# A nanobody at the loops and strands of an ABC transporter

An aspartate sits in a loop of the target, between a helix and a strand, where two of the nanobody's binding loops meet it. The target is an ABC transporter from Bacillota, possibly a single domain of it.

Target sequence: MGSKQKTLFNAAKSMEHRIAALGEAEAPEAIRTIRFRQSKALELHNPYPIMGREINKRFGDKVLLENASFNIPLGAKAALTGGNGSGKTTLIQMILNREEGISISPKAEIGYFAQNGYKYNRNQEVMEFIQEDCDYTISEIRSVLASMGFVQKDIGKKLAVLSGGEMIKLQLAKMVMGRYNILLMDEPSNFLDLPGLEALEVLMKGYAGTIVFITHDQRLLDNVADLVYEIKDNKLNLIR

Starting nanobody: EVQLVESGGGLVQAGGSLRLSCVASGITLANRVLAWYRQPPGNERDWVATITKRNIKYADSVKGRFTVSRDNAKNTLYLQMNSLEPEDTATYYCWDWYNQIWGQGTLVTVSS

In silico complex, binder last:
């Protein structure tokens, strides 16, 4: 339900207007709730775009998953948790590779956020990088980038001059605005400072499609996830 | 004990509207992944809509005519059905993803 976020957005907007009226002082940049539209060509029409049935996975003698099953509801933000080495990244790779027992909607267009991000041309400008793969207007792109901490003067910067954290935030924004209807994210909050994590939450909350994400970050589990699967003792269980 | 109880079904003329309710006991519906399904007479259960924390998704056949909403104060899930067609005739069920339970259903009959 998006009504609580809309209410908070409206309250912040109201405070911004009152500050401007009282002192003509420069208002702090307001955090906006952005809804990421999905074109009709990308819409999926079944209730479970990703399913796994009786999945088994081994590396030699090491069993990672034994008779595991799961369903991901359309439009859900599904978190995947478990101890290090439990098979979380392996399960994401099984989904990407459409391995035995994995069913994926035929019209799925999967975006994958790996730990090392996208390859990119260091000489591109920020705006050019985003525009490559999306159908959003310049105004919409600017709004999203502002919520990520990119001010107007940053839009013309080349990617080569961005900090590592800035580049990660930009790559996340590009993925969310891209021509995908399913996002797979492997520890997307790693290496983000607090403002970066807050920006990631805004992007994930506003995304209209389906997200499957690996995380140990309790804030993402509490604030973003609709459901949580845990890998433990070679089993995959819905725990929340 | 977790229970879901649907209500609001009935007989309606084509083009009419109905609002279905699903009241939960034993759980709080806020932030839950919930769904509406329907079973036309003599047919399999069809997906109608899903509500997650932040998204609502609809089957193609009902998009633009049906609206899902949630009232946390009343612990109730709603399905507002407008521009009803005879093909919408079915028993409507709510579904709680986490507990994997159905309600008992409420019958909607749309006459021409």
């Amino acid at each position: 339900m998006g009504s609580k976020q809309k209410t908070l957005f409206n309250a912040a907007k109201s405070m911004e207007h009152r500050i401007a009226a009282l002192g003509e002082a420069e208002a702090p940049e307001a955090i906006r709730t952005i809804r990421f539209r999905q074109s009709k060509a990308l819409e999926l029409h079944n209730p479970y775009p990703i399913m796994g049935r009786e999945i088994n996975k081994r590396f030699g003698d090491k069993v990672l998953l034994e008779n595991a099953s799961f369903n991901i509801p359309l439009g859900a933000k599904a978190a995947l948790t478990g101890g290090n080495g439990s098979g979380k990244t392996t399960l994401i790779q099984m989904i990407l590779n459409r391995e035995e027992g994995i069913s994926i909607s035929p019209k799925a267009e999967i975006g994958y956020f790996a730990q090392n991000g996208y390859k990119y041309n260091r000489n591109q400008e920020v705006m050019e990088f985003i525009q490559e793969d999306c159908d959003y207007t310049i105004s919409e792109i600017r709004s999203v980038l502002a919520s990520m901490g990119f001010v107007q003067k940053d839009i013309g910067k080349k990617l080569a001059v961005l900090s590592g954290g800035e580049m990660i935030k930009l790559q996340l924004a590009k993925m969310v605005m891209g021509r995908y209807n399913i996002l797979l994210m492997d520890e997307p909050s790693n290496f983000l400072d607090l403002p970066g994590l807050e920006a990631l939450e805004v992007l994930m909350k506003g995304y209209a499609g389906t997200i499957v994400f690996i995380t140990h970050d309790q804030r993402l589990l509490d604030n973003v996830a609709d459901l949580v699967y845990e890998i433990k003792d070679n089993k995959l269980n819905l725990i929340r | 004990e977790v229970q879901l109880v649907e209500s609001g079904g009935g007989l309606v003329q084509a083009g009419g509207s109905l609002r279905l309710s699903c009241v939960a006991s034993g759980i709080t519906l806020a932030n839950r992944v919930l769904a509406w399904y329907r079973q036309p007479p003599g047919n399999e259960r069809d997906w109608v809509a899903t509500i997650t924390k932040r998204n609502i998704k609809y089957a193609d056949s009902v998009k633009g005519r049906f609206t899902v909403s949630r009232d946390n104060a009343k612990n109730t899930l709603y399905l507002q059905m407008n521009s009803l067609e005879p093909e919408d005739t079915a028993t409507y069920y709510c579904w709680d993803w986490y507990n994997q339970i159905w309600g008992q259903g409420t019958l909607v009959t749309v006459s021409s």

Every structure and binding outcome here rests on computational prediction, not experiment. Numbering runs sequentially along each chain, without an antibody scheme. The aspartate is the target's Asp226. Each trial mutates the nanobody and compares it with the baseline, the best design so far.

## The binding loops around Asp226

Trial 1 changes lysine 57 to phenylalanine in CDR2 and tyrosine 98 to leucine in CDR3. Lys57 rests on the target's Leu74 and Gly75 and hydrogen-bonds to its Ala208 backbone, while Tyr98 covers the target's Leu238, Ile239 and Arg240. All told, the variant is predicted to bind far more weakly. No reliable pose emerges, and the effects of the mutations cannot be separated.

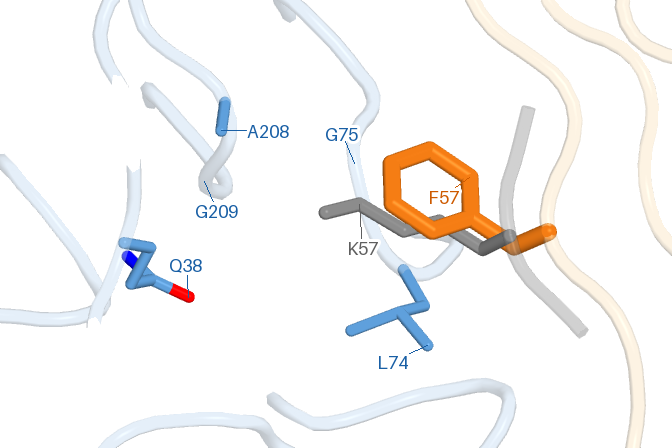
Lysine 57 to phenylalanine near Leu74, Gly75 and Ala208, with the old side chain gray, the new one orange and target residues blue. Each close-up shows one of several predicted models, with close polar atoms joined by dashes; the discussion ignores those that don't recur across predictions.

Trial 2 pairs valine 33 to tryptophan in CDR1 with arginine 54 to lysine in CDR2. Val33 touches the target's Pro73 and Asp226; Arg54 lies against the target's Lys205 and hydrogen-bonds to its Asn223 backbone. Predicted binding moves sharply downward. The complex is too uncertain to read. Tryptophan may crowd valine's space, but either mutation could be responsible.

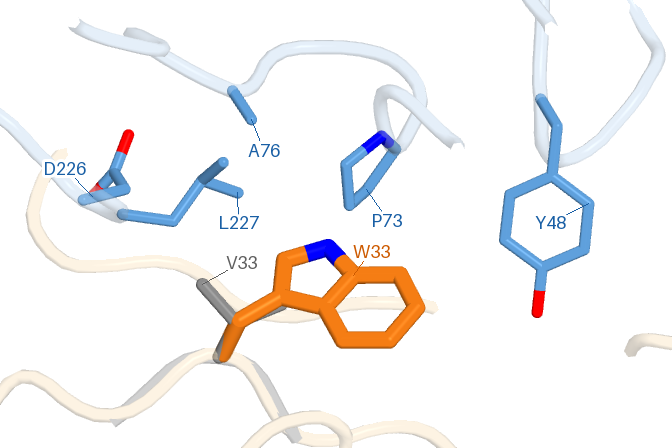
Valine 33 to tryptophan, laid onto the earlier pose, near the target's Pro73 and Asp226.

Trial 3 combines lysine 53 to leucine with tyrosine 98 to leucine. Lys53, in CDR2, hydrogen-bonds to the backbone of the target's Asp222 and Ala225, and through its own backbone to Asp226. Tyr98 lies on the target's final residues. Against the target, this form is predicted to perform far worse than the baseline. The nanobody docks differently, with Leu53 on the target's Ala76 and Asp226, and Leu98 on its Tyr48 and Asn71. These new contacts apparently fail to replace the original ones.

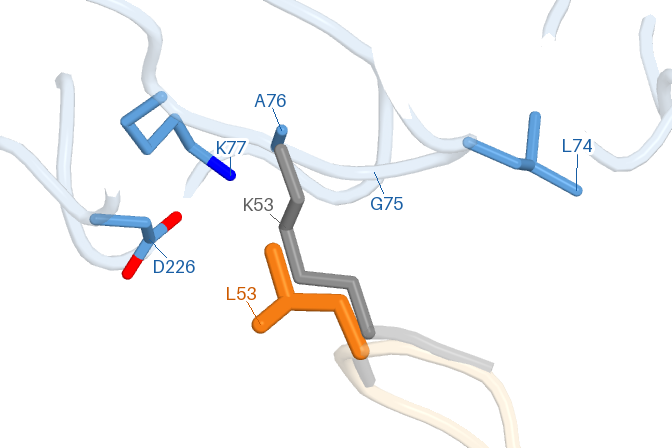
Lysine 53 to leucine, with the old binder laid onto the new pose, near the target's Ala76 and Asp226.

Trial 4 changes threonine 52 to tyrosine, where the small CDR2 side chain sits against the target's Ala76. Modelled binding deteriorates severely. The nanobody has no dependable placement, perhaps because a large ring cannot fit so close to the target's loop.

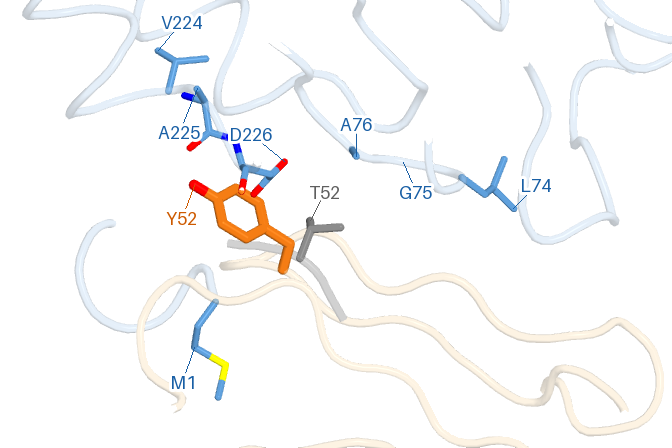
Threonine 52 to tyrosine, laid onto the earlier pose, near the target's Gly75, Ala76 and Asp226.

Trial 5 makes arginine 54 to lysine alone, at the contact with the target's Lys205 and Asn223 backbone. Overall, the variant is expected to bind much more weakly. Its pose is unresolved. Lysine keeps the positive charge beside Lys205 but lacks arginine's broad, flat end, so it may retain the repulsion while losing useful contact. This mutation alone could account for trial 2.

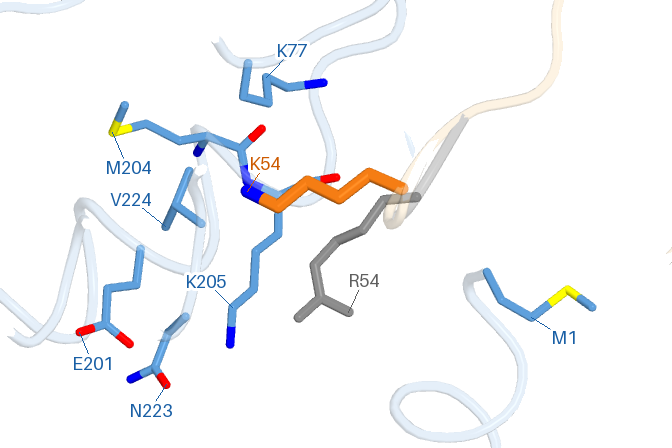
Arginine 54 to lysine, laid onto the earlier pose, near the target's Lys205, Asn223 and Val224.

Trial 6 changes lysine 57 to leucine, replacing the chain that runs over the target's Leu74 and Gly75 to Ala208. The direction of predicted binding is steeply down. No trustworthy complex forms. Leucine cannot make the side-chain hydrogen bond, and its forked end may fit poorly, but the cause remains uncertain.

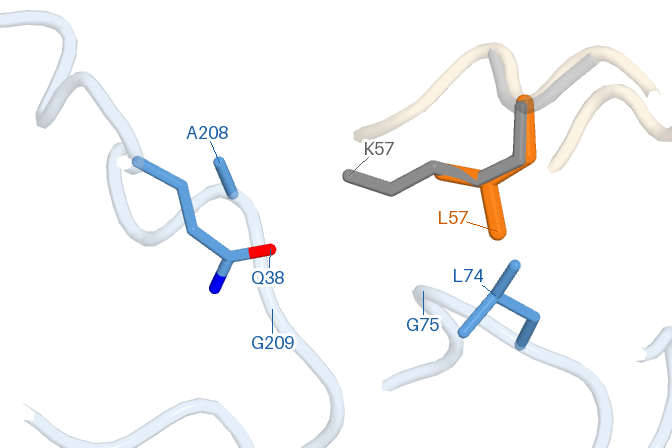
Lysine 57 to leucine, laid onto the earlier pose, near the target's Leu74, Gly75 and Ala208.

Trial 7 changes asparagine 55 to tryptophan. This CDR2 residue nestles against the target's Gly75 and Ala208, hydrogen-bonding to their backbone and that of Tyr207. In the prediction, this form falls far short of the baseline. Its position on the target is uncertain. A compact amide both donates and accepts hydrogen bonds, and a bulky indole probably cannot do that job here.

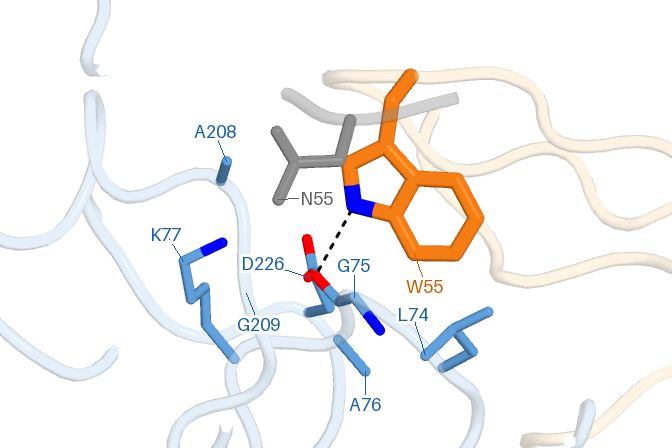
Asparagine 55 to tryptophan near the target's Gly75, Ala208 and Gly209.

## CDR3 on the target's strands

Trial 8 changes tryptophan 97 to threonine. Trp97 spreads across the target's Tyr48, Asn71, Pro73, Leu227 and Leu238. Computed binding worsens greatly. The model finds no convincing pose, plausibly because threonine is too small to cover this largely hydrophobic patch.

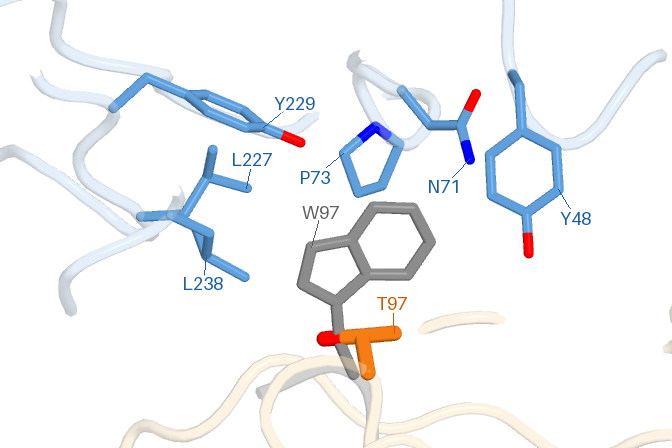
Tryptophan 97 to threonine, laid onto the earlier pose, near the target's Tyr48, Pro73, Leu227 and Leu238.

## CDR2 along the target's backbone

Trial 9 changes lysine 53 to tryptophan. Lysine's amino group reaches the backbone of the target's Asp222 and Ala225, close to the like-charged Arg240. Taken together, the predictions have this variant binding far more weakly. No credible arrangement appears. Carbonyl oxygens at a helix end suit a positive hydrogen-bond donor, and a rigid, neutral ring is probably a poor substitute.

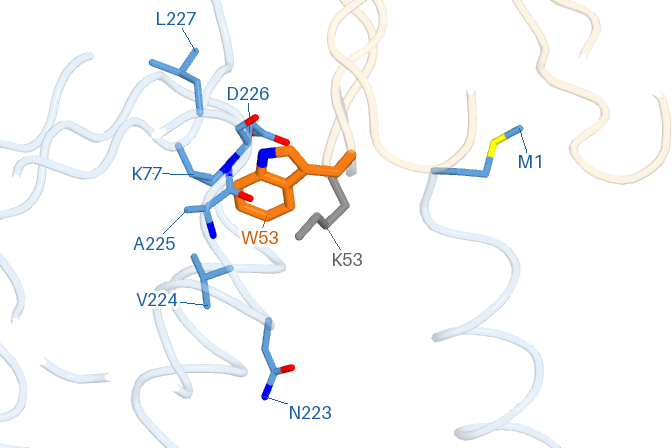
Lysine 53 to tryptophan, laid onto the earlier pose, near the target's Asn223, Ala225 and Asp226.

Trial 10 makes lysine 53 to leucine alone, at the same contact with the target's Asp222 and Ala225. Predicted binding heads strongly downward. The pose is undetermined. Leucine removes the charge near the target's Arg240, but the lost hydrogen bonds seem to matter more. Trial 3's decline therefore need not involve Leu98.

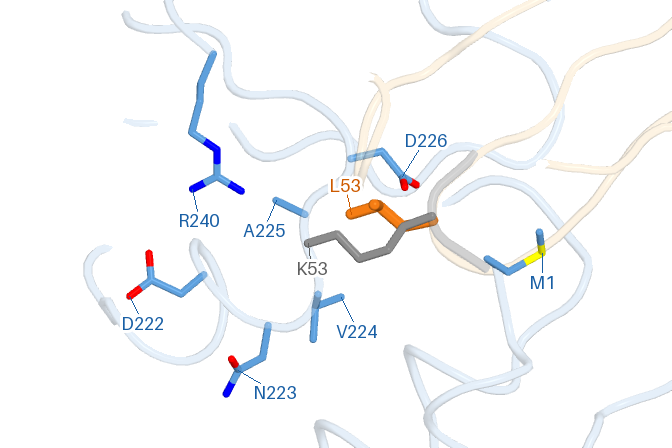
Lysine 53 to leucine, laid onto the earlier pose, near the target's Asp222, Ala225 and Arg240.

Trial 11 changes lysine 57 to tyrosine, again beside the target's Leu74, Gly75 and Ala208. This form is expected to perform far below the baseline. It cannot be placed with confidence. Tyrosine can donate a hydrogen bond, so the difficulty may lie in the ring's size or geometry.

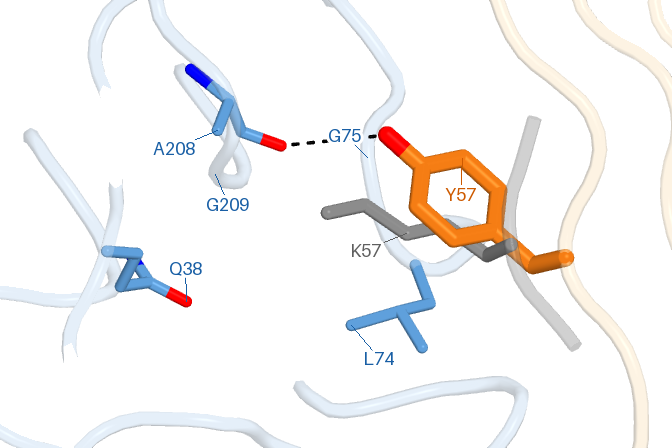
Lysine 57 to tyrosine near the target's Leu74, Gly75 and Ala208.

Trial 12 pairs lysine 53 to arginine with tyrosine 98 to phenylalanine. Lys53 bonds to the target's Asp222 and Ala225 backbone, and Tyr98 covers the target's Leu238, Ile239 and Arg240. Modelled binding improves, and both mutations enter the baseline. Arg53 keeps lysine's bonds, adds one to the target's Asn223 backbone, and presses against Asn223 and Asp226. Phe98 keeps tyrosine's partners. Arginine's wider hydrogen-bonding end offers a plausible explanation, but neither mutation is tested alone.

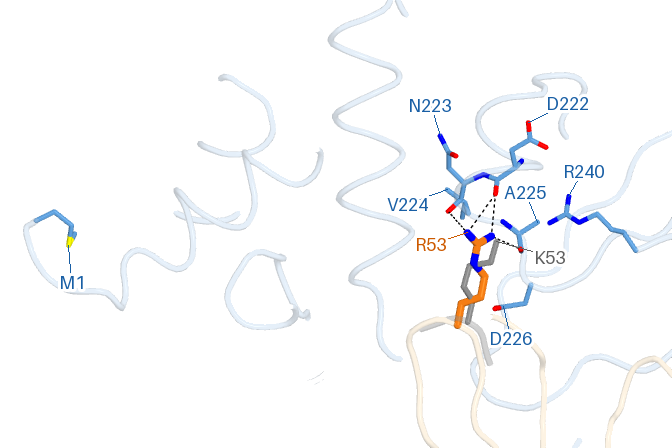
Lysine 53 to arginine near the target's Asp222, Asn223, Ala225 and Asp226.

## CDR2 between the helices and loops

Trial 13 combines threonine 52 to serine with arginine 54 to phenylalanine. In the new baseline, Thr52 touches the target's Ala76 and Asp226. Arg54 meets the target's Lys205 and Asn223, and its backbone bonds to the target's Arg35. On balance, the variant is predicted to bind far more weakly. Ser52 only grazes the target. Phe54 lies on the target's Lys205 and Val224 without arginine's hydrogen bonds, and Trp97 loses the target's Leu238. Looser packing and lost bonds may both contribute.

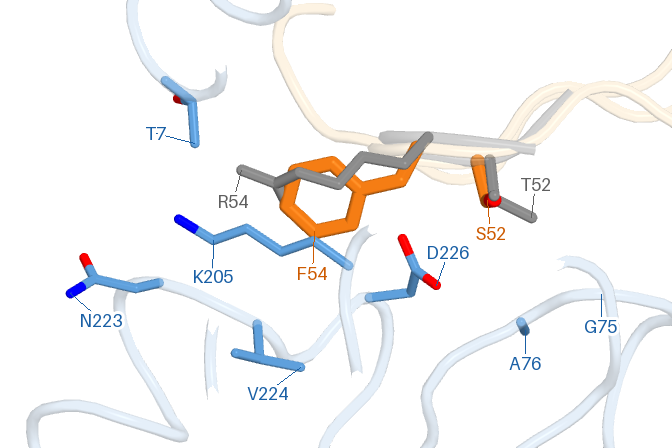
Arginine 54 to phenylalanine and threonine 52 to serine near the target's Ala76, Lys205, Val224 and Asp226.

Trial 14 changes arginine 53 to tyrosine, replacing the group bonded to the backbone of the target's Asp222, Asn223 and Ala225. The predicted shift in binding is far downward. No dependable pose remains. As with leucine and tryptophan, a neutral side chain seems unable to replace a flexible, positive donor.

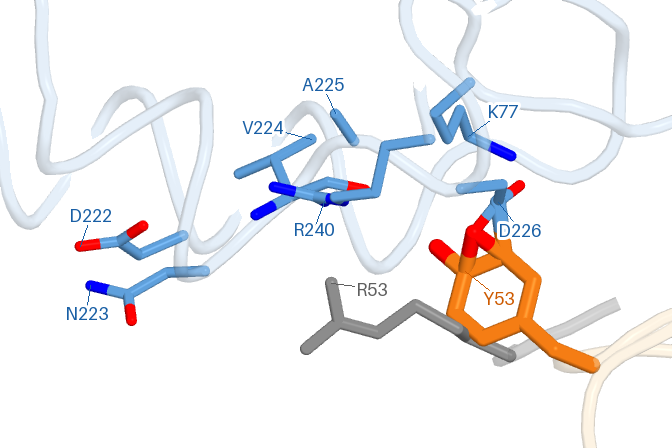
Arginine 53 to tyrosine near the target's Asp222, Asn223 and Ala225.

Trial 15 pairs threonine 50 to tyrosine with tyrosine 58 to glutamine. These CDR2 residues only brush the target, at Leu74 and His45 respectively. Against the target, this form is computed to do far worse than the baseline. The docking is unreliable, and such slight original contacts do not explain the loss.

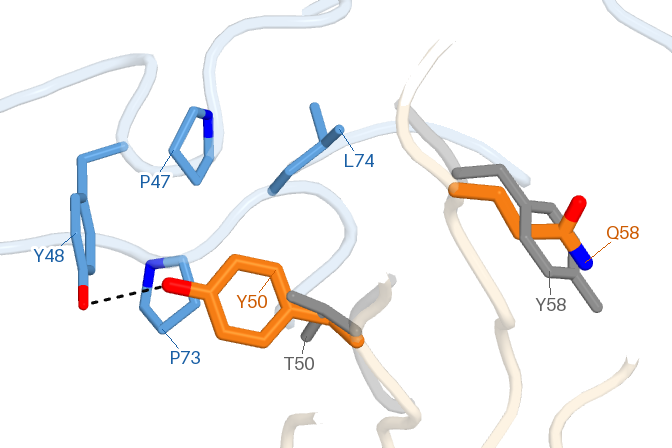
Threonine 50 to tyrosine and tyrosine 58 to glutamine near the target's Pro47, Tyr48 and Leu74.

Trial 16 changes arginine 54 to tryptophan, where arginine lies against the target's like-charged Lys205 and bonds to its Asn223 backbone. Predicted binding improves, and Trp54 joins the baseline. The ring meets the target's Lys77, Lys205 and Val224 and hydrogen-bonds to the Val224 backbone, while the backbone bond to Arg35 persists. Elsewhere, the nanobody's Trp95 gains a hydrogen bond to the target's Tyr48, and Arg53 no longer packs against Asp226. Tryptophan probably suits this spot by combining a flat surface, a donor and no charge. Lysine and phenylalanine each offer only part of that combination.

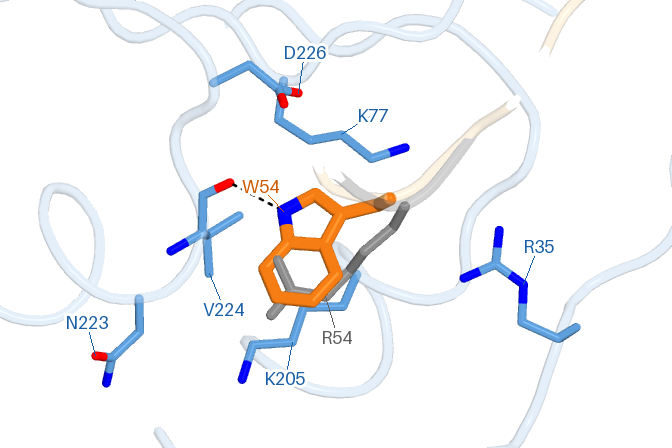
Arginine 54 to tryptophan near the target's Arg35, Lys77, Lys205 and Val224.

Trial 17 changes lysine 57 to valine, shortening the chain that touches the target's Leu74 and Gly75 and bonds to Ala208. All told, the variant is predicted to bind about as well as the baseline, which keeps Lys57. Val57 touches only the target's Leu74, so the Ala208 bond appears dispensable in this design. Valine may fit where leucine and the rings do not, although those were tried on the starting nanobody.

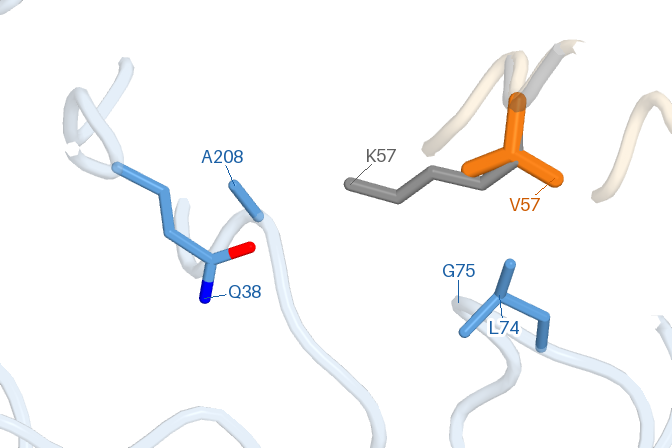
Lysine 57 to valine near the target's Leu74, Gly75 and Ala208.

## The whole interface

The best design comes from trial 16 and carries lysine 53 to arginine, arginine 54 to tryptophan and tyrosine 98 to phenylalanine. It is predicted to bind far better than the start, with a confidently modelled interface.

Final nanobody: EVQLVESGGGLVQAGGSLRLSCVASGITLANRVLAWYRQPPGNERDWVATITRWNIKYADSVKGRFTVSRDNAKNTLYLQMNSLEPEDTATYYCWDWFNQIWGQGTLVTVSS

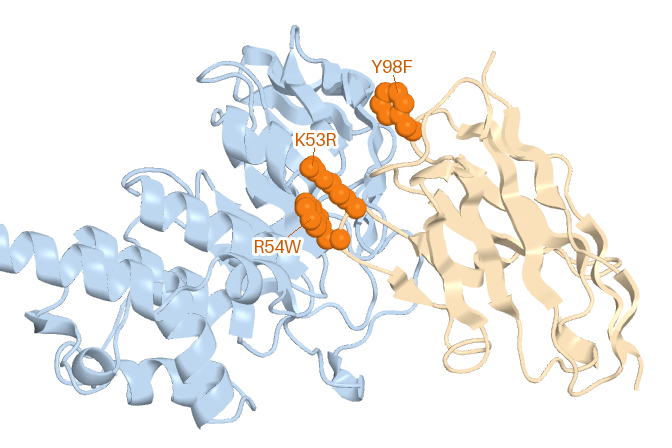
The final complex, with the target pale blue, the nanobody pale orange and the side chains that differ from the start as orange spheres.

The predictions favor a CDR2 that hydrogen-bonds to the target's exposed backbone. Position 53 suits a long, positive donor directed at Asp222 and Ala225, with arginine in the best design. Position 54 favors tryptophan against Lys77, Lys205 and Val224, and position 55 a compact asparagine bonding to Gly75, Tyr207 and Ala208. Threonine remains the choice at 52, while 57 accepts lysine or, in the final background, valine.

In CDR3, the predictions favor a broad tryptophan at 97 over the target's hydrophobic patch around Pro73 and Leu227, and an aromatic ring at 98 along Leu238 to Arg240. The nanobody's Val33 sits on the target's Pro73 and Asp226. Its framework adds contacts untested by mutation, including Trp47 against the target's His45, Pro47 and Leu74, and a salt bridge from Lys63 to the target's Glu43.

The models argue against large rings at nanobody positions 52, 55 and 57, leucine at 57, neutral hydrophobic or aromatic residues at 53, lysine at 54, and a small side chain at 97.